The binder covers a patch of a ketosteroid isomerase-like protein from Pseudomonadota, a surface made mostly of helices and loops that mixes hydrophobic side chains, charged ones and exposed backbone. It is a 71-residue minibinder that meets this surface chiefly through its first two helices.

Target: MPKSKYAAYEAADPYFNLVRGALGDLVDGEHFFDIVADDVVYEVLYDLGWPRVIKGRTGLMAAFKGYVDNIALQSADKLITHETKTGCVIEYEVHGTILATGVKYNNRFCSIIKIENRKITHWRDYMDSHAAWSAMTGKQ

Starting binder: MIFKFFFAVTKDALSEEEFKKAAKRLLKHAVERTKESKKGNKKEKKKEIKETIREFKQALKEFKEFKKKKQ

Every structure and binding outcome here is computed, and none is measured. Each variant is made from the running best and compared with it. Substitutions are always in the binder.

Problem. The binder's E16, in helix 2, has no steady contact with the target. In which direction does E16N push predicted binding?

Solution. Upward, and N16 is carried forward. It makes no steady contact either, and the binder's F5 loses its packing on the target's G66, so the contacts do not explain the gain.

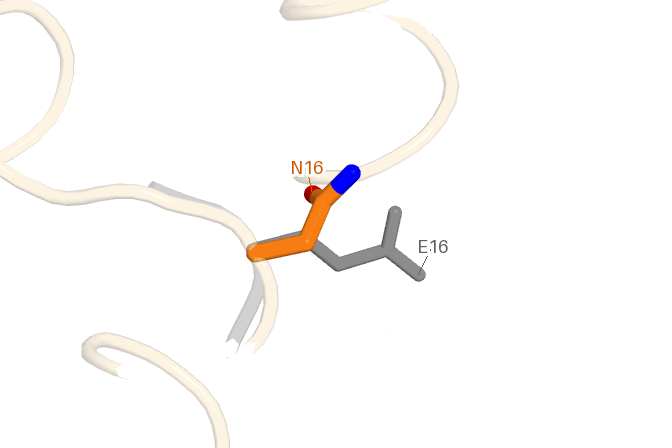
E16N, with no target residue near enough to draw; close-ups show old side chains in gray, new ones in orange and target residues in blue. Only one of the repeated predictions is pictured each time, with dashes for its possible hydrogen bonds; the text goes by what most predictions agree on, which may be fewer bonds.

Problem. In helix 1, F5 packs on the target's G49, W50, N70 and M136. In helix 2, R33 forms a salt bridge with the target's D69 and a hydrogen bond to its V68 backbone. State whether F5Y/R33W is favourable or unfavourable for predicted binding.

Solution. Strongly unfavourable, and the variant is discarded. It cannot be placed on the target with confidence. Tryptophan cannot form a salt bridge, which is a plausible cause, though the two substitutions are not separated here.

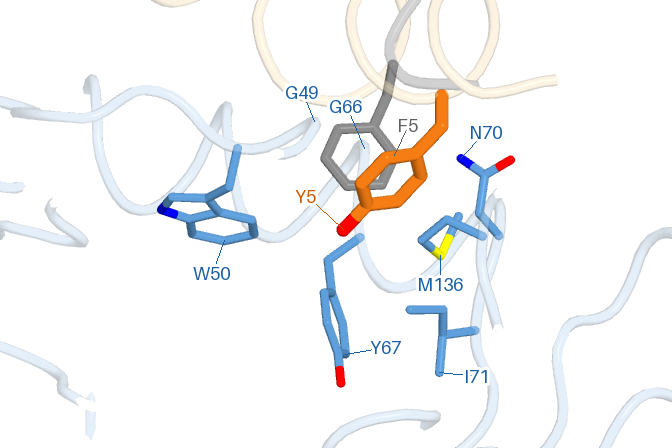
F5Y beside the target's G49, W50, N70 and M136.

Problem. In helix 1, I2 rests on the target's D69, and F6 on its A100 and M136. Describe the change in predicted affinity resulting from I2A/F6Y.

Solution. Predicted affinity rises, and both substitutions are kept. A2 still touches D69, and its backbone hydrogen-bonds to the target's N70. Y6 preserves the ring's packing and adds a hydrogen bond to the M136 backbone, while the binder's F5 gains the target's G66 and Y67. The new hydroxyl may help anchor the helix, but either substitution could account for the gain.

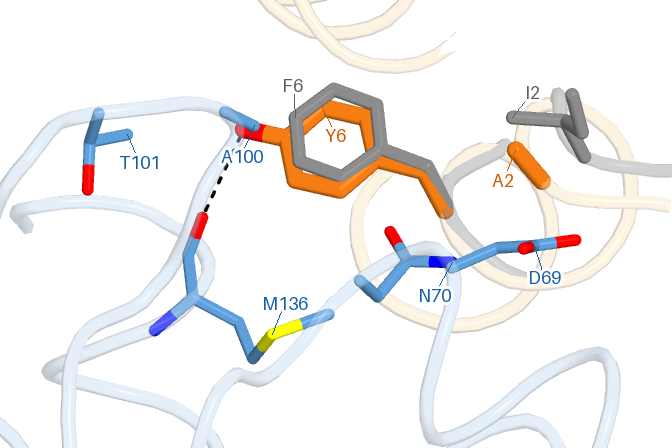
I2A/F6Y with the target's D69, N70, A100 and M136.

Problem. The binder's A8, in helix 1, grazes the target's G49, and K38, in a loop, grazes the target's K3. Which way does A8H/K38D push predicted binding?

Solution. Nowhere; it stays about level, and the running best stands. H8 packs on G49, while D38 remains only loosely in touch with K3. Reversing a charge beside a lysine probably offers little when the two hardly meet.

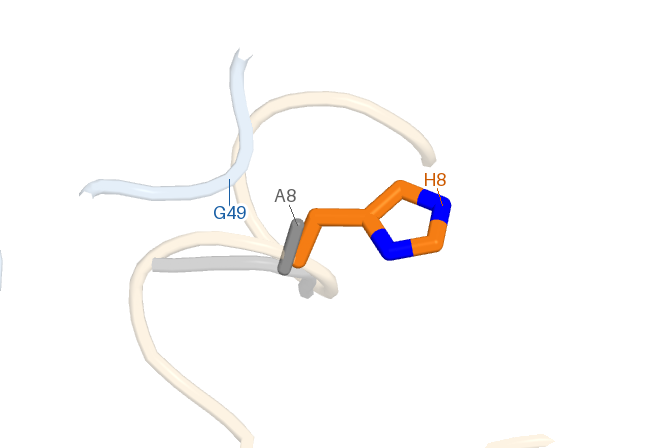
A8H next to the target's G49.

Problem. In helix 2, E18 forms a salt bridge with the target's K139, and L26 packs on its N70, L99 and A100. Is E18S/L26N favourable or unfavourable for predicted binding?

Solution. Very unfavourable, so neither is kept. No reliable bound structure emerges. The variant both removes a charge pair and puts a polar amide against the hydrophobic L99 and A100, and either could be costly.

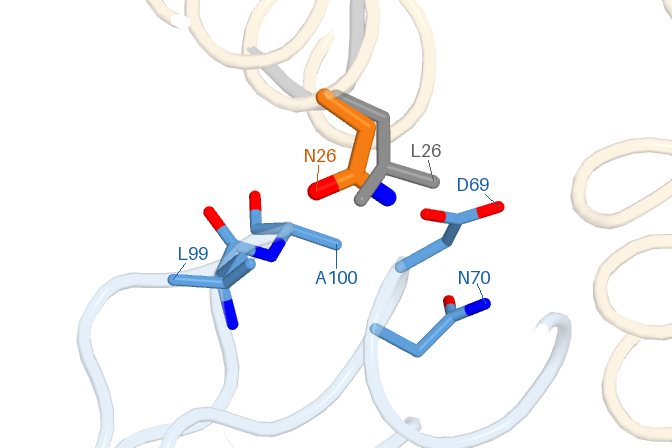
L26N, laid onto the earlier pose, with the target's N70, L99 and A100.

Problem. Y6 packs on the target's A100 and M136 and bonds to the M136 backbone. R33 holds the target's D69 and V68 backbone, despite the like charge of nearby K65. How does predicted affinity change with Y6L/R33I?

Solution. It falls steeply, leaving the binder's position uncertain, and the variant is dropped. Neither aliphatic side chain can make hydrogen bonds, so the likely problem is the loss of polar anchors from both helices at once.

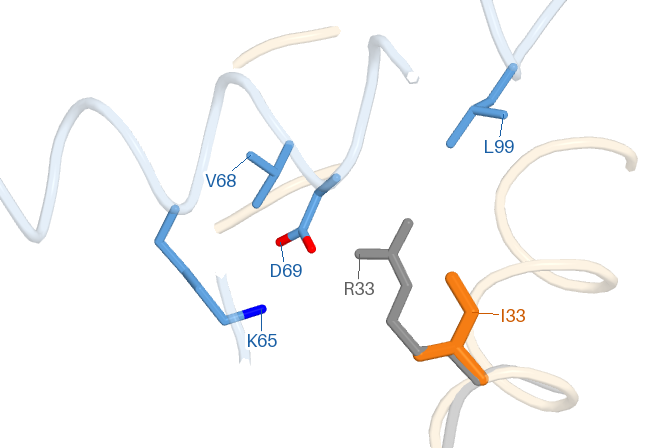
R33I, laid onto the earlier pose, with the target's K65, V68 and D69.

Problem. K39 sits in a binder loop, with no steady target contact. In which direction does K39R push predicted binding?

Solution. Neither way to speak of, and lysine stays. R39 only brushes the target's A8. One long, positive side chain replaces another and apparently finds little to hold.

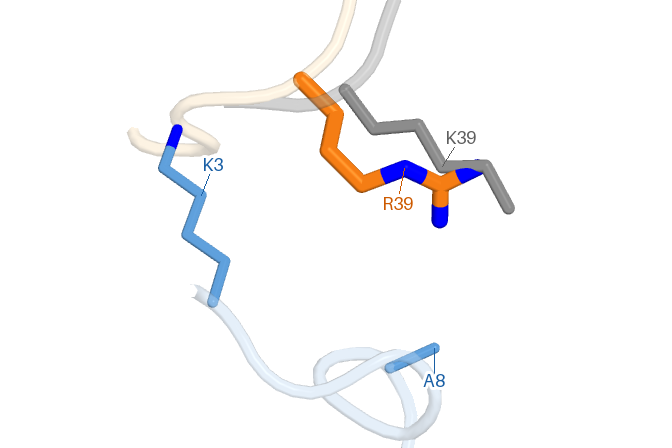
K39R near the target's K3 and A8.

Problem. F5 lies against the target's W50, G66, Y67, N70 and M136, while Y6 packs on A100 and M136 and bonds to the latter's backbone. State whether F5W/Y6F is favourable or unfavourable for predicted binding.

Solution. Unfavourable, and it is set aside. Both rings keep their packing partners, but F6 lacks the hydroxyl and loses the hydrogen bond. That loss may explain the decline, as may the extra bulk of W5.

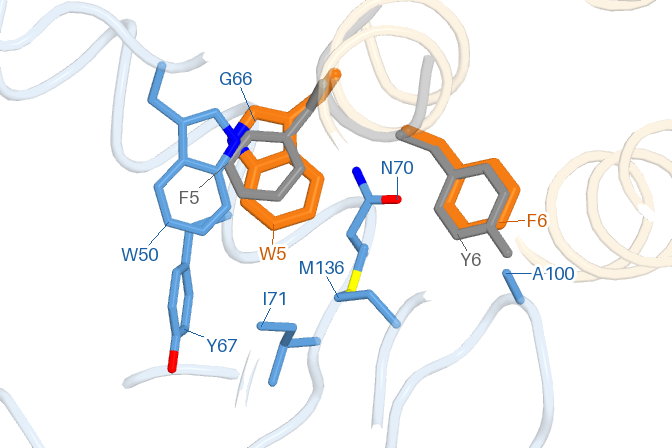
F5W/Y6F among the target's W50, Y67, N70, A100 and M136.

Problem. The binder's A22, in helix 2, packs on the target's A100. Describe the change in predicted affinity resulting from A22E.

Solution. Predicted affinity falls sharply, with no dependable placement of the binder, and alanine stays. Glutamate probably brings too much length, or a charge without a partner, to a close contact with this target loop.

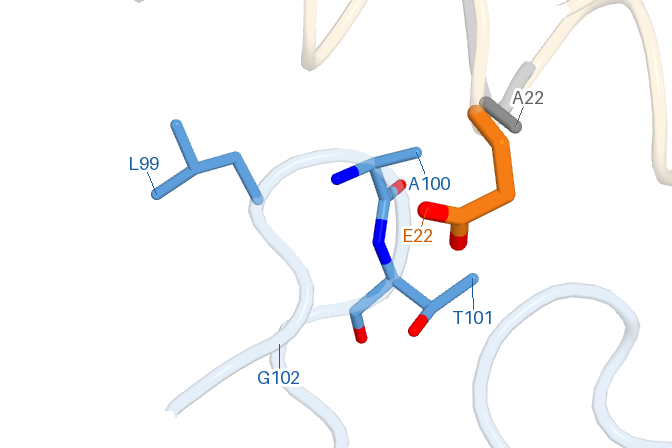
A22E, laid onto the earlier pose, beside the target's L99, A100, T101 and G102.

Problem. F5 sits among the target's W50, G66, Y67, N70 and M136, and E18 pairs with its K139. Which way does F5Y/E18V push predicted binding?

Solution. It stays put, and the running best is unchanged. Y5 keeps the same partners, V18 has no steady contact, and the binder's A13 now packs on K139. The salt bridge thus looks dispensable. In hindsight, suspicion shifts toward R33W in F5Y/R33W and toward L26N in E18S/L26N.

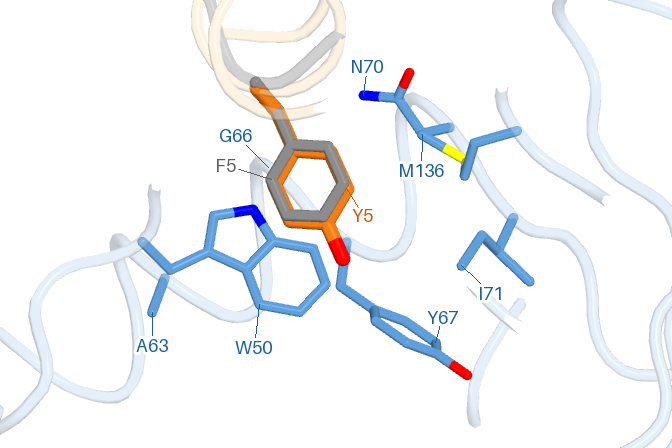
F5Y with the target's W50, G66, Y67, N70 and M136.

Problem. Neither A30, in helix 2, nor K39, in the loop, touches the target steadily. Is A30L/K39Y favourable or unfavourable for predicted binding?

Solution. Favourable, and both join the running best. L30 packs on the target's D69, and Y39 on its P2, K3 and A7. The binder's A8 settles on G49, although T10 loses the target's T137 and R25 loses a bond to the A100 backbone. Added packing at two idle positions is the likely benefit, with the share of each unknown.

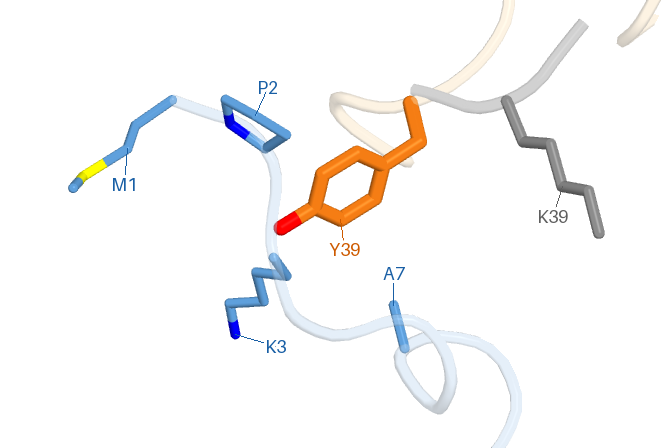
K39Y beside the target's P2, K3 and A7.

Problem. L26 packs on the target's N70, L99 and A100, and L30 on its D69. What happens to predicted affinity with L26T/L30N?

Solution. It drops a long way, and both leucines stay. T26 and N30 hydrogen-bond to the backbones of the target's A100 and D69, respectively, but the leucine packing is gone. The binder's Y39 gains the target's S4, while M1, F5 and A8 lose A62, Y67 and G49. Hydrogen bonds seem a poor trade for nonpolar contact here.

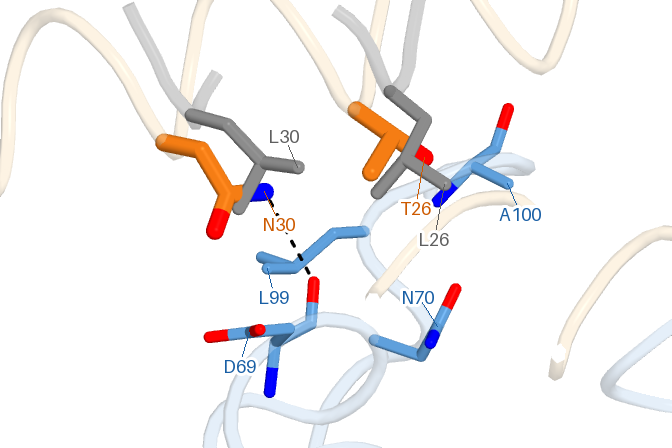
L26T/L30N with the target's D69, N70, L99 and A100.

Problem. R33, close to the target's K65, forms a salt bridge with D69 and bonds to the V68 backbone. In which direction does R33A push predicted binding?

Solution. Far downward, so arginine stays. The prediction no longer settles on a trustworthy complex. This substitution isolates R33, whose polar bonds appear to outweigh any repulsion from K65, and it fits the earlier losses in variants with tryptophan or isoleucine here.

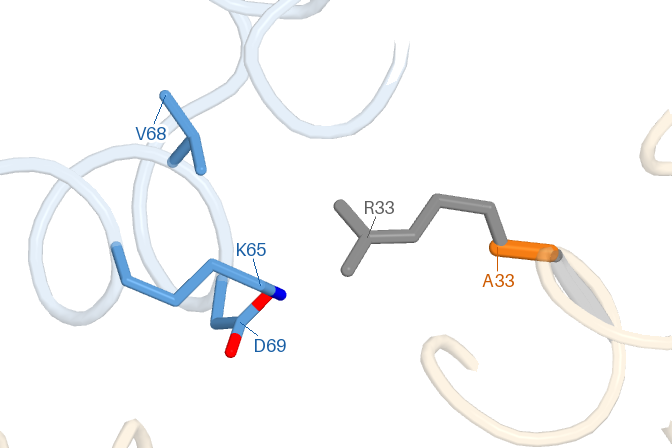
R33A, laid onto the earlier pose, with the target's K65, V68 and D69.

Problem. A13, in the loop after helix 1, packs on the target's W133 and T137, and its backbone bonds to K139. A22 rests on the target's A100. State whether A13G/A22N is favourable or unfavourable for predicted binding.

Solution. Favourable, and both are carried forward. G13 gives up the packing but keeps the backbone bond, N22 still touches A100, and the binder's T10 gains M136 and T137. Glycine's flexibility may let the end of helix 1 sit closer, though its effect is not isolated. Asparagine, shorter than glutamate and uncharged, appears to fit at position 22.

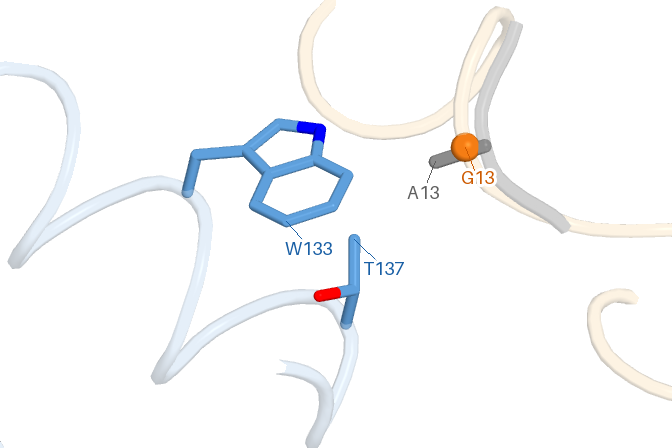
A13G near the target's W133 and T137.

Problem. F5 packs on the target's W50, G66, Y67, N70 and M136, and N22 on its A100. Describe the change in predicted affinity resulting from F5Y/N22A.

Solution. Predicted affinity holds steady, and the running best stands. Both new residues keep the old partners. Tyrosine again seems acceptable at position 5, and the painless return to alanine hints that N22 was not the main source of the preceding gain.

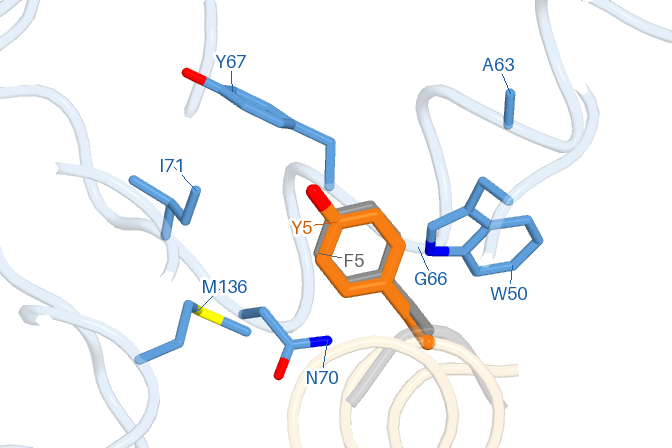
F5Y among the target's W50, G66, Y67, N70 and M136.

Problem. Y6 now packs on the target's N70, A100 and M136 and bonds to the M136 backbone. Which way does Y6S push predicted binding?

Solution. Steeply downward, and tyrosine is retained. S6 merely grazes the target's G49, and the binder shifts: its F3 moves onto A62, A63 and G66, its A2 leaves D69 and N70, and its F5 leaves W50. A hydroxyl alone seems insufficient without the ring that fills the space and gives it reach.

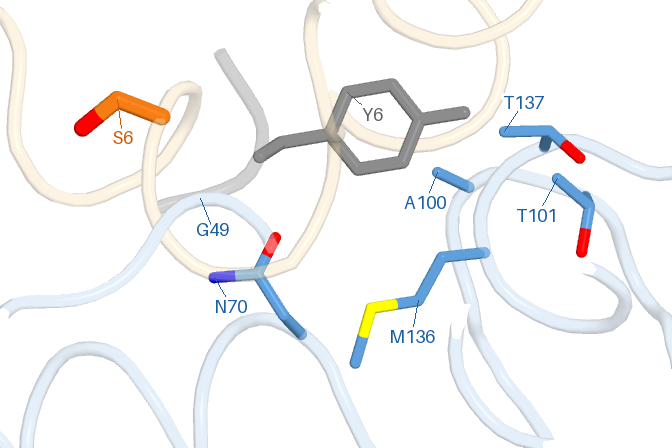
Y6S with the target's G49, N70, A100 and M136.

Problem. The binder's A8 packs on the target's G49, and N22 on its A100. Is A8T/N22S favourable or unfavourable for predicted binding?

Solution. Neither; it looks neutral and is not adopted. T8 and S22 keep those contacts, and the binder's Y39 adds the target's E10. Position 8 seems permissive, and position 22 accepts another small, uncharged residue.

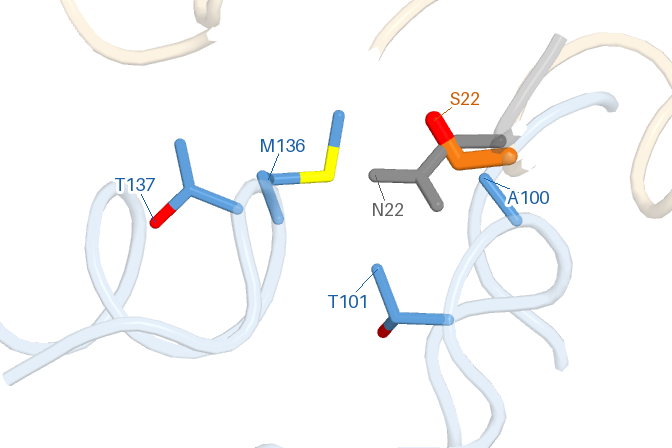
N22S beside the target's A100 and T101.

Problem. Y6 touches the target's N70, A100 and M136 and bonds to the M136 backbone. V9, about a helical turn along, packs on the target's L48 and M136. How does predicted affinity change with Y6W/V9I?

Solution. It falls markedly, and the variant is discarded. I9 keeps both partners, and W6 retains A100, M136 and the hydrogen bond, but W6 and the binder's L26 no longer touch N70. Two larger side chains may crowd the interface, though these modest contact changes do not fully explain so large a loss.

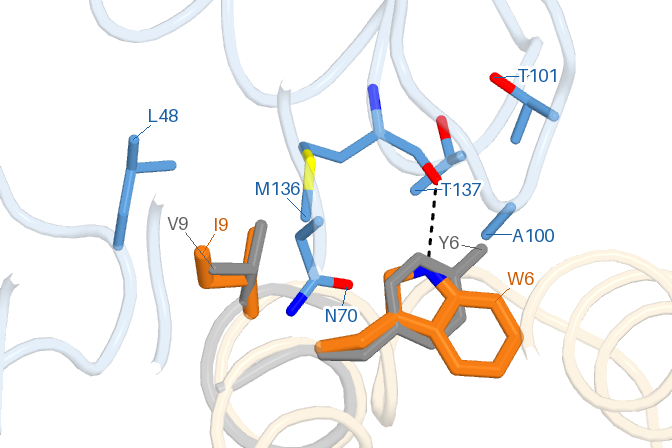
Y6W/V9I with the target's L48, N70, A100 and M136.

The best design overall carries I2A/F6Y/A13G/E16N/A22N/A30L/K39Y. It is predicted to bind far better than the starting binder, and its interface is modelled with confidence.

Final binder: MAFKFYFAVTKDGLSNEEFKKNAKRLLKHLVERTKESKYGNKKEKKKEIKETIREFKQALKEFKEFKKKKQ

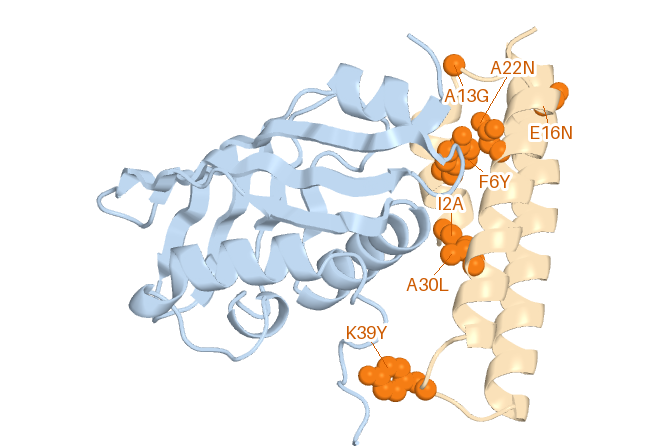
The final complex, with the target in pale blue, the binder in pale orange and side chains that differ from the start as orange spheres.

Against this target, the predictions favour two anchors on the binder, each supported by a single substitution. One is tyrosine at position 6, packing on the target's N70, A100 and M136 and bonding to the M136 backbone. The other is arginine at 33, holding D69 and the V68 backbone. Around them, the predictions favour phenylalanine or tyrosine at 5 against the target's W50 and Y67, and leucine at 26 against L99 and A100. Position 22 suits a small, uncharged residue.

Alanine at 2, glycine at 13, leucine at 30 and tyrosine at 39 belong to improved variants, though each arrives with a partner, and the gain from N16 is unexplained. Positions 8, 18 and 38 look more forgiving. The predictions argue against removing R33, shrinking Y6, placing glutamate at 22, making 26 and 30 polar together, or enlarging 6 and 9 together.